Q: The target is a DUF4440 domain-containing protein from Bacteroidota, possibly just one domain of it, and the binder is an 86-residue minibinder.

Target: MDNKKLETLHSDLLKAWNNQDATKMASLFTDNGESIGFDGSLYKGRDEIEAEISKIFNHHQTAIYVWKVKDMRFLKPEVAILRAIVGMIPPGQKAINPAANAIQTITAVKQNDVWKVDLFQNTPAQFHGRPEMADEFTKELSALVK

Starting binder: MSLRELAKQIDEEFVRVMKEAIEKMEGAKNQAEKMAIAAKAEEEFEQKVKNILKENGVGEEESKLILDIAQSEFAHRLVMLLYGVF

Where do they meet?

A: The binder uses its third helix and the loop that ends its chain. Along the helix, Leu65, Asp68 and Ile69 lie against the target's Gly129 and Pro131, and Glu73 hydrogen-bonds to the target's Gln126. The binder's His76, Val79, Met80 and Tyr83 cover target residues including Phe38, Ala99, Ala100, Pro90 and Pro91. In the loop, Val85 meets the target's Phe38 and Met88, while Phe86 enters a largely hydrophobic target pocket that includes Trp17, Ile49, Ile53, Ile56 and Phe120. All structures and outcomes here are computed predictions, not laboratory measurements.

Q: The first trial is G84L, in the binder's final loop. How does it fare?

A: It scores far below the starting design, which stays in place. Gly84 grazes the target's Trp17, Ile56, His60 and Thr62, and leucine also manages only glancing contacts, shifted toward Ala63, Met88 and Pro91. The binder's His76 gains the target's Gln126, but Phe86 loses the target's Ile49, Glu52 and Ile56. Glycine takes little room and allows unusual backbone angles, so replacing it may distort the loop.

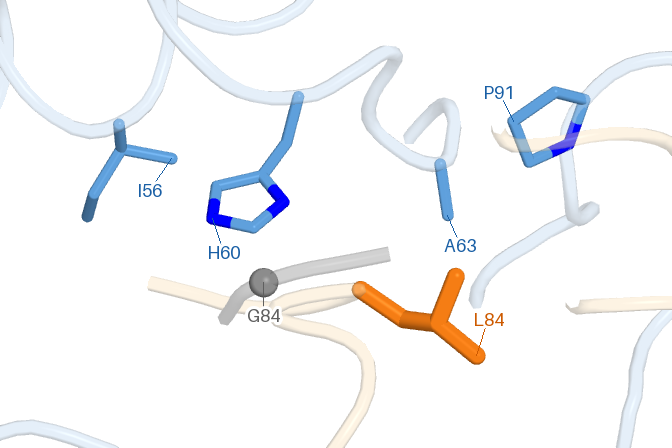
G84L, with the old residue gray, the new side chain orange and the target's Ile56, His60, Ala63 and Pro91 blue. Only one of the repeated predictions is pictured each time, with dashes for its possible hydrogen bonds; the text counts only contacts that most of the models share.

Q: What about L81Y+G84L, which also changes the third helix?

A: The pair comes out far behind in the prediction and is dropped. Leu81 brushes the target's His60, whereas tyrosine finds no lasting contact. Leu84 now rests on the target's Ile56 and His60, yet the binder's Phe86 loses the same partners as before. G84L alone does comparable damage, so the tyrosine's own effect is unclear.

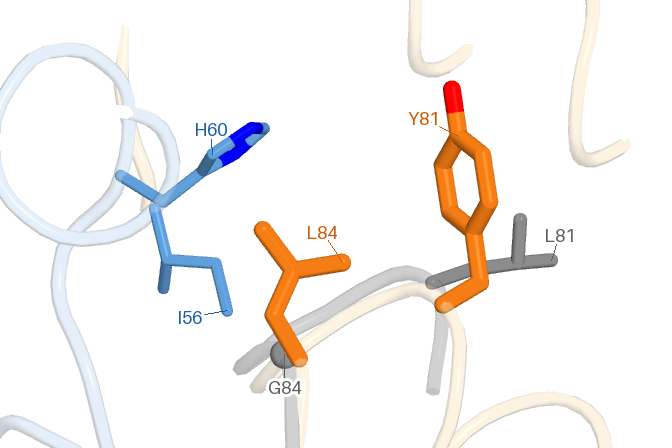
L81Y+G84L near the target's Ile56 and His60.

Q: And A7Q+V85I, in the first helix and the final loop?

A: This is superior by the score and becomes the best design so far. Position 7 has no stable target contact with either residue. Ile85 keeps valine's contacts with the target's Phe38 and Met88 and also reaches Ala100. Elsewhere, the binder's Asp68 gains a hydrogen bond to the backbone of the target's Gly129, and Ile69 meets the target's His128. Isoleucine's extra carbon plausibly fills a hydrophobic gap, though neither substitution is tested alone.

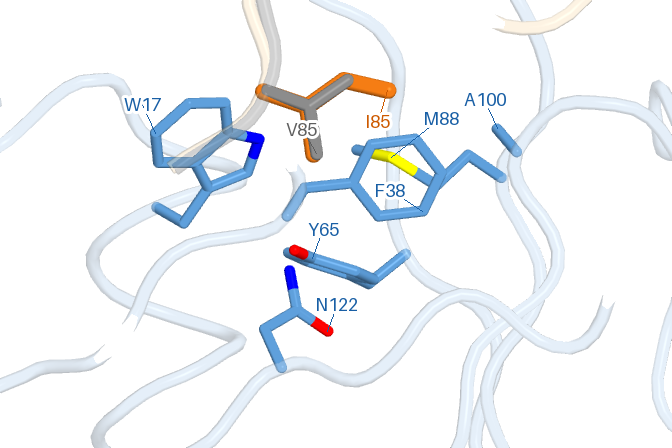
V85I among the target's Phe38, Tyr65, Met88 and Ala100.

Q: How does F86M, at the binder's last residue, compare?

A: It scores about level with the best design so far and is not kept. Methionine retains the target's Trp17, Ile53 and Phe120 and the backbone hydrogen bond to Asn122. It gives up Ser35, Ile49, Glu52 and Ile56, but adds Met25, Phe29 and a backbone hydrogen bond with Phe38. A flexible hydrophobic chain apparently fills this pocket about as well as a ring.

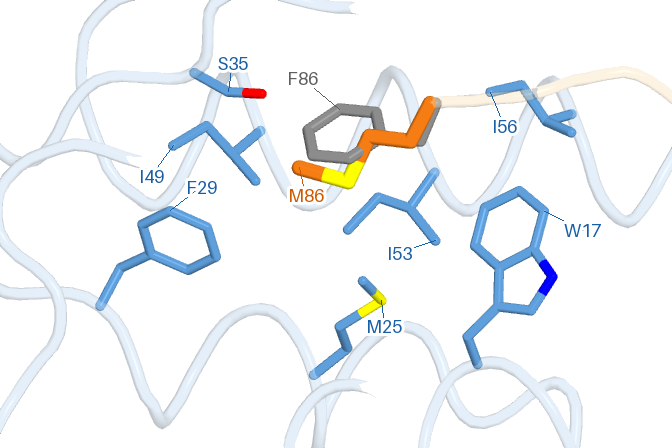
F86M with the target's Trp17, Met25, Phe29, Ile53 and Ile56.

Q: What does I69V+G84L do?

A: It is predicted to weaken binding greatly, so neither substitution stays. Ile69 lies against the target's His128, while the shorter valine only skims Gly129. Leu84 again settles on the target's Ile56 and His60, and the binder's Phe86 trades the target's Glu52 and Ile56 for Phe29. Leu84 is the likely cause, given its result alone. Since F86M gives up those same contacts at no clear cost, the trouble may extend to strain in the loop.

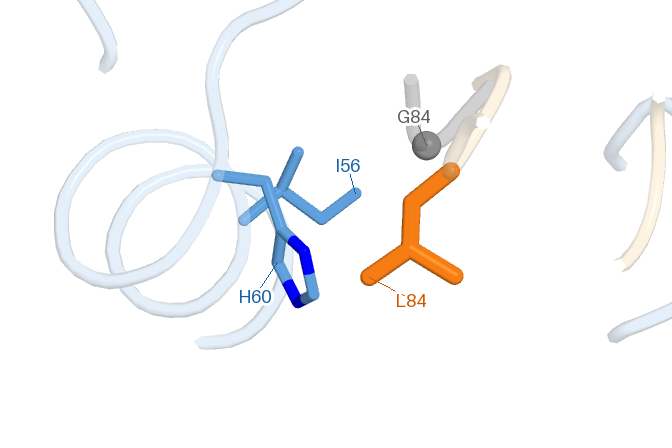
G84L beside the target's Ile56 and His60.

Q: What happens with M80F, in the third helix?

A: It scores below the best design so far and is set aside. Both side chains lie on the target's Phe38 and Asp39, and the variant even adds a backbone hydrogen bond to the target's His60. The contacts do not explain the decline; a broad, rigid ring may simply fit less comfortably.

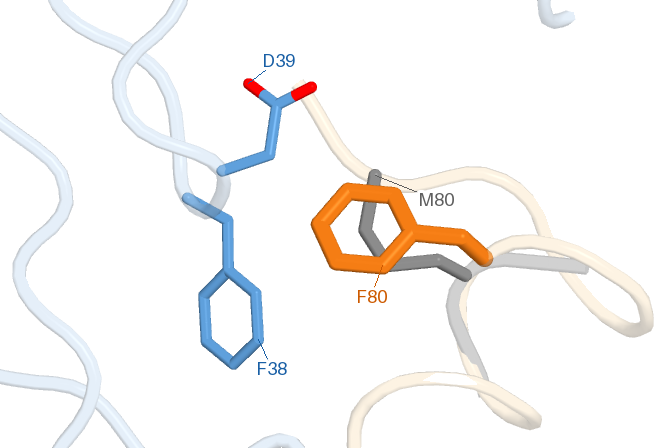
M80F against the target's Phe38 and Asp39.

Q: And M80L at the same position?

A: The prediction is essentially unchanged, and Met80 remains. Leucine covers the target's Phe38 and Asp39 just as methionine does. Taken with M80F, this suggests that the spot suits a medium-sized hydrophobic side chain better than an aromatic one.

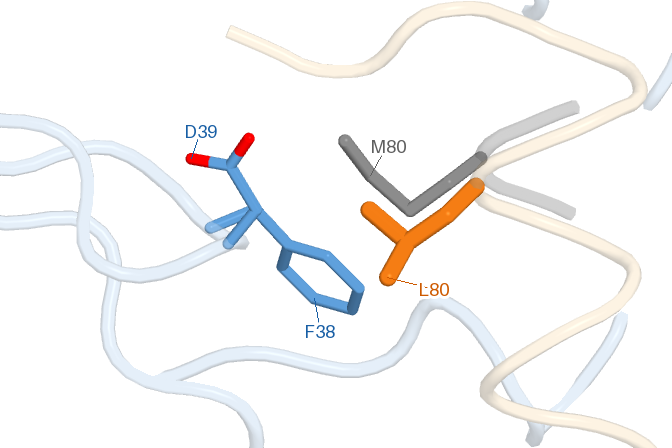
M80L against the target's Phe38 and Asp39.

Q: One helical turn earlier, what comes of H76Q?

A: It comes out ahead in the prediction and is carried forward. His76 touches the target's Phe38 and Gln126, while Gln76 keeps only Gln126 in this model, so added contact is not the explanation. A flexible amide, able to donate and accept hydrogen bonds, may suit this partly polar patch better than a ring.

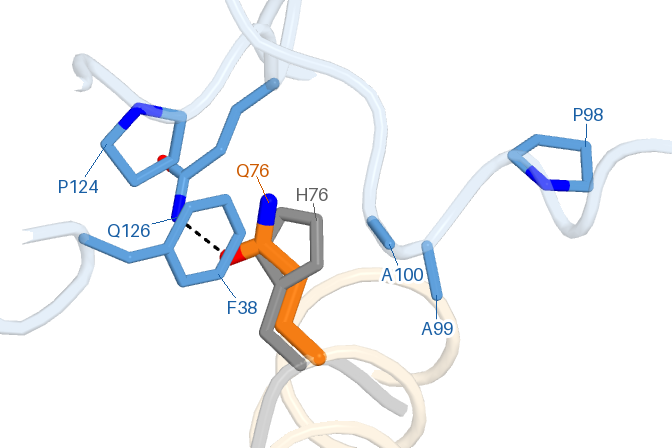
H76Q near the target's Phe38, Pro124 and Gln126.

Q: How about K8R, in the first helix?

A: It makes no real difference to the score and is not adopted. Neither lysine nor arginine holds a contact with the target, and the positive charge is preserved.

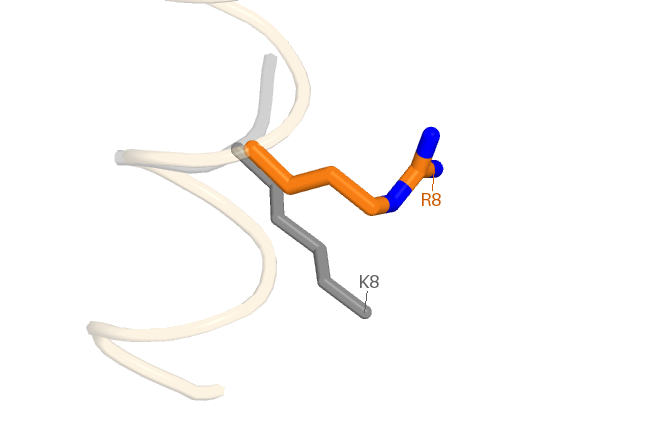
K8R, with no target residue close enough to draw.

Q: What is the result of Q31F, in the second helix?

A: It is inferior by the score, so Gln31 stays. Glutamine only brushes the target's Gln61, whereas phenylalanine presses against Gln61 and Pro91. The binder's Tyr83 gains the target's Ala63, but Leu65 loses the target's Gly129. The ring may tilt the binder, adding contact at one end of the interface at the expense of the other.

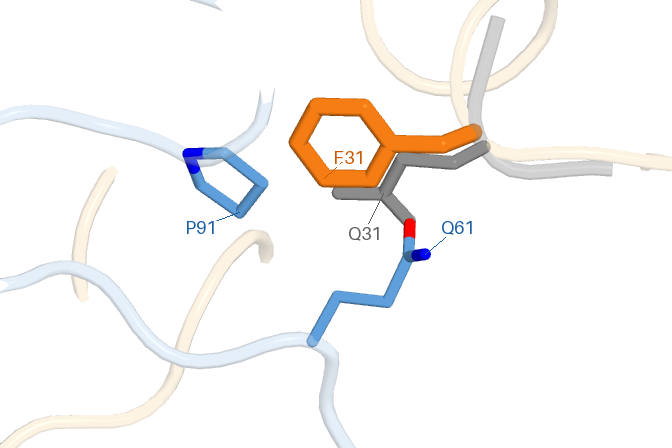
Q31F next to the target's Gln61 and Pro91.

Q: Back in the first helix, what about D11E?

A: It ties, roughly, with the best design so far, and Asp11 is retained. The substitution lengthens an acidic side chain, but neither form engages the target.

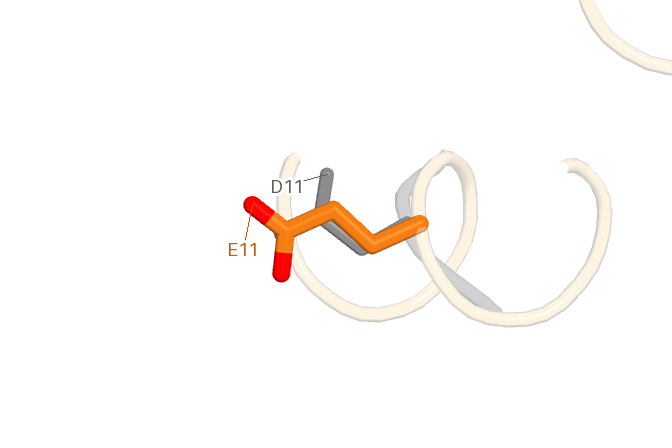
D11E, with no target residue near enough to show.

Q: How does G84F+I85V turn out?

A: It falls far behind in the prediction and is discarded. Phe84 leans on the target's Ile56 and His60, which glycine only grazes, and Val85 keeps the target's Phe38 and Met88 but loses Ala100. The binder's Met35 gains the target's Gln93. Phe86 picks up the target's Met25 while losing Ile49, Glu52 and Ile56. The substitutions cannot be separated, but the resemblance to G84L suggests that bulk at position 84 again disturbs the loop.

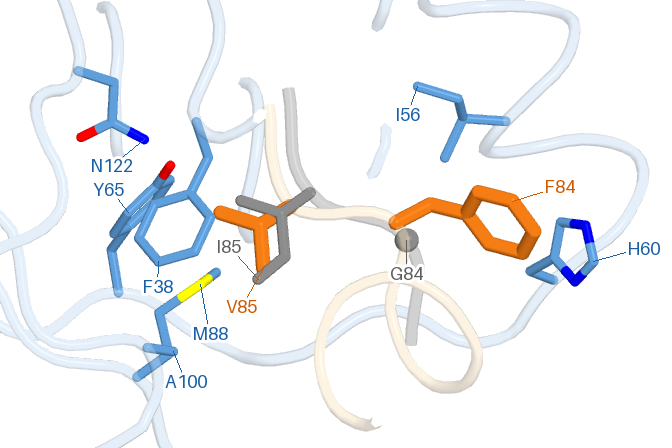
G84F+I85V among the target's Phe38, Ile56, His60, Met88 and Ala100.

Q: What about M35E, in the binder's second helix?

A: This substitution is predicted to strengthen binding, and it joins the best design so far. Methionine and glutamate both make only slight contact with the target's Gln93, although the binder's Gln31 now sits more firmly against the target's Gln61. A charged side chain may suit this polar edge better than a hydrophobic one, but the contacts offer only a partial explanation.

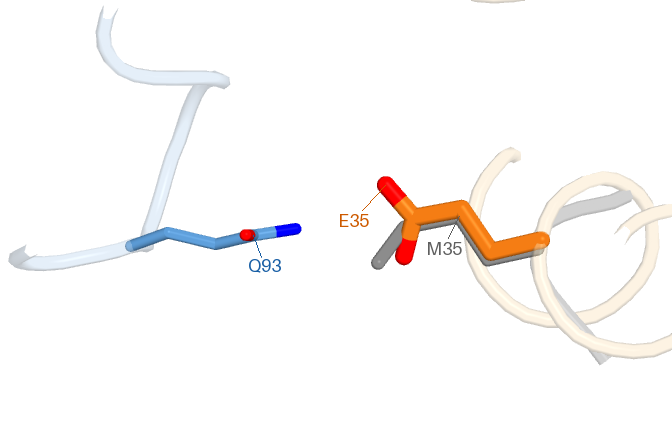
M35E near the target's Gln93.

Q: And F86Q?

A: It scores below the best design so far, so Phe86 stays. Glutamine keeps the target's Ile56 and the backbone hydrogen bond to Asn122, and forms a hydrogen bond to Tyr43. It abandons Trp17, Ser35, Ile49, Glu52, Ile53 and Phe120. Since methionine is tolerated here, the likely requirement is hydrophobic filling, which a new polar bond does not replace.

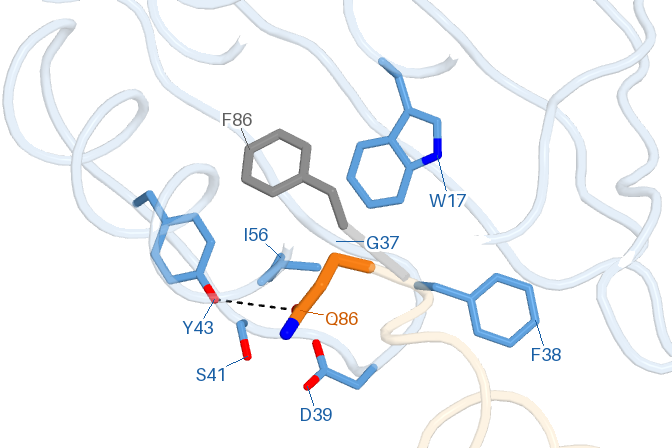
F86Q with the target's Trp17, Phe38, Tyr43 and Ile56.

Q: What does K8R do now that the binder carries Glu35?

A: The score again holds about steady, and Lys8 is kept. Both side chains still lack any lasting contact with the target.

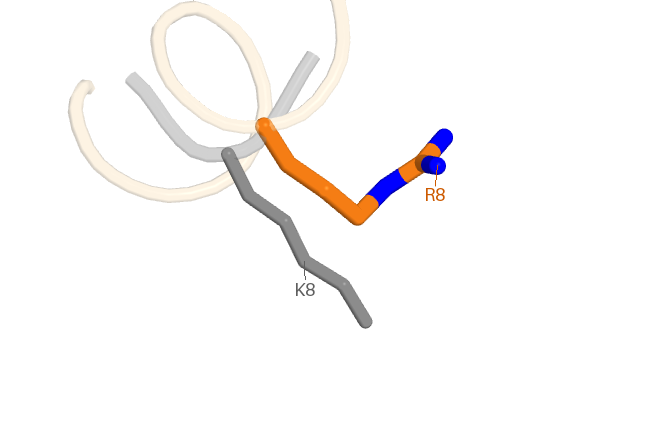
K8R, with no target residue within drawing range.

Q: How does A75F, in the third helix, fare?

A: It comes out behind in the prediction and is not taken up. Alanine just reaches the target's Ala99, while phenylalanine rests on Asn97 and Ala99. However, the binder's Val79 loses the target's Ala100, Gln31 loses the target's Gln61, and Asp68 loses its hydrogen bond to the target's Gly129. The ring seems to act as a wedge, lifting other residues away.

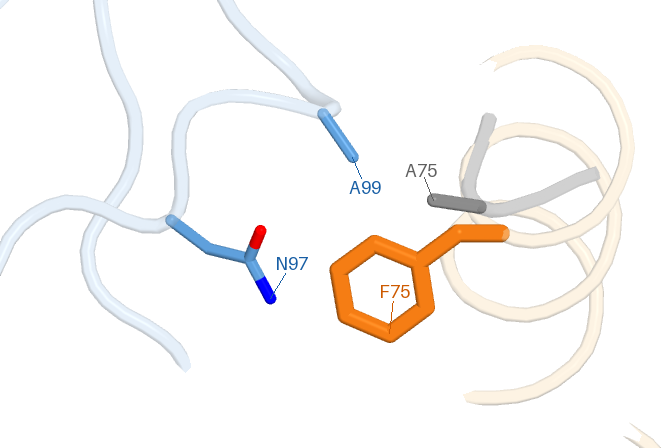
A75F against the target's Asn97 and Ala99.

Q: Which design is best overall?

A: The one carrying A7Q+M35E+H76Q+V85I, which scores far above the start and has a confidently predicted interface. In its model, Gln76 touches the target's Phe38 and Pro124 and hydrogen-bonds to Gln126.

Final binder: MSLRELQKQIDEEFVRVMKEAIEKMEGAKNQAEKEAIAAKAEEEFEQKVKNILKENGVGEEESKLILDIAQSEFAQRLVMLLYGIF

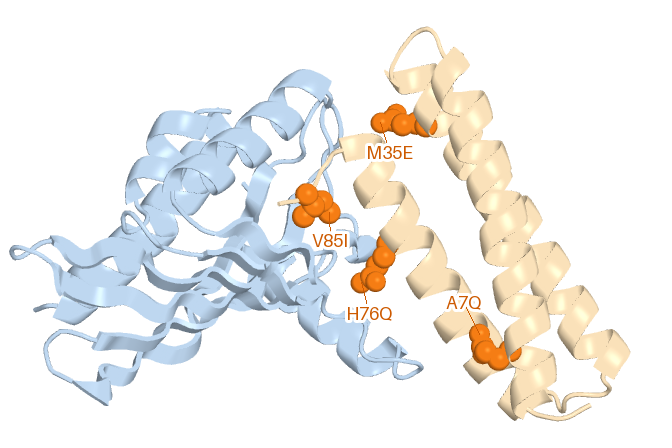
The final complex, with the target pale blue, the binder pale orange and the side chains that differ from the start as orange spheres.

Q: So what does this target want from a binder?

A: The predictions favor a loop with glycine at binder position 84, a branched hydrophobic residue at 85, probably isoleucine, and phenylalanine or methionine at 86 to fill the target's Trp17 pocket. On the third helix, they favor a small residue at 75, glutamine at 76 facing the target's Gln126, and methionine or leucine at 80 over the target's Phe38. The binder's Leu65, Asp68, Ile69, Val79 and Tyr83 also carry the modelled interface, though their preferences are largely untested.

At the rim, polar residues fare better, with glutamine at binder position 31 and glutamate at 35, while conservative swaps at 8 and 11 change little. The predictions argue against bulk at 84, glutamine at 86, and phenylalanine at 31, 75 or 80, even where the new side chain gains contacts of its own.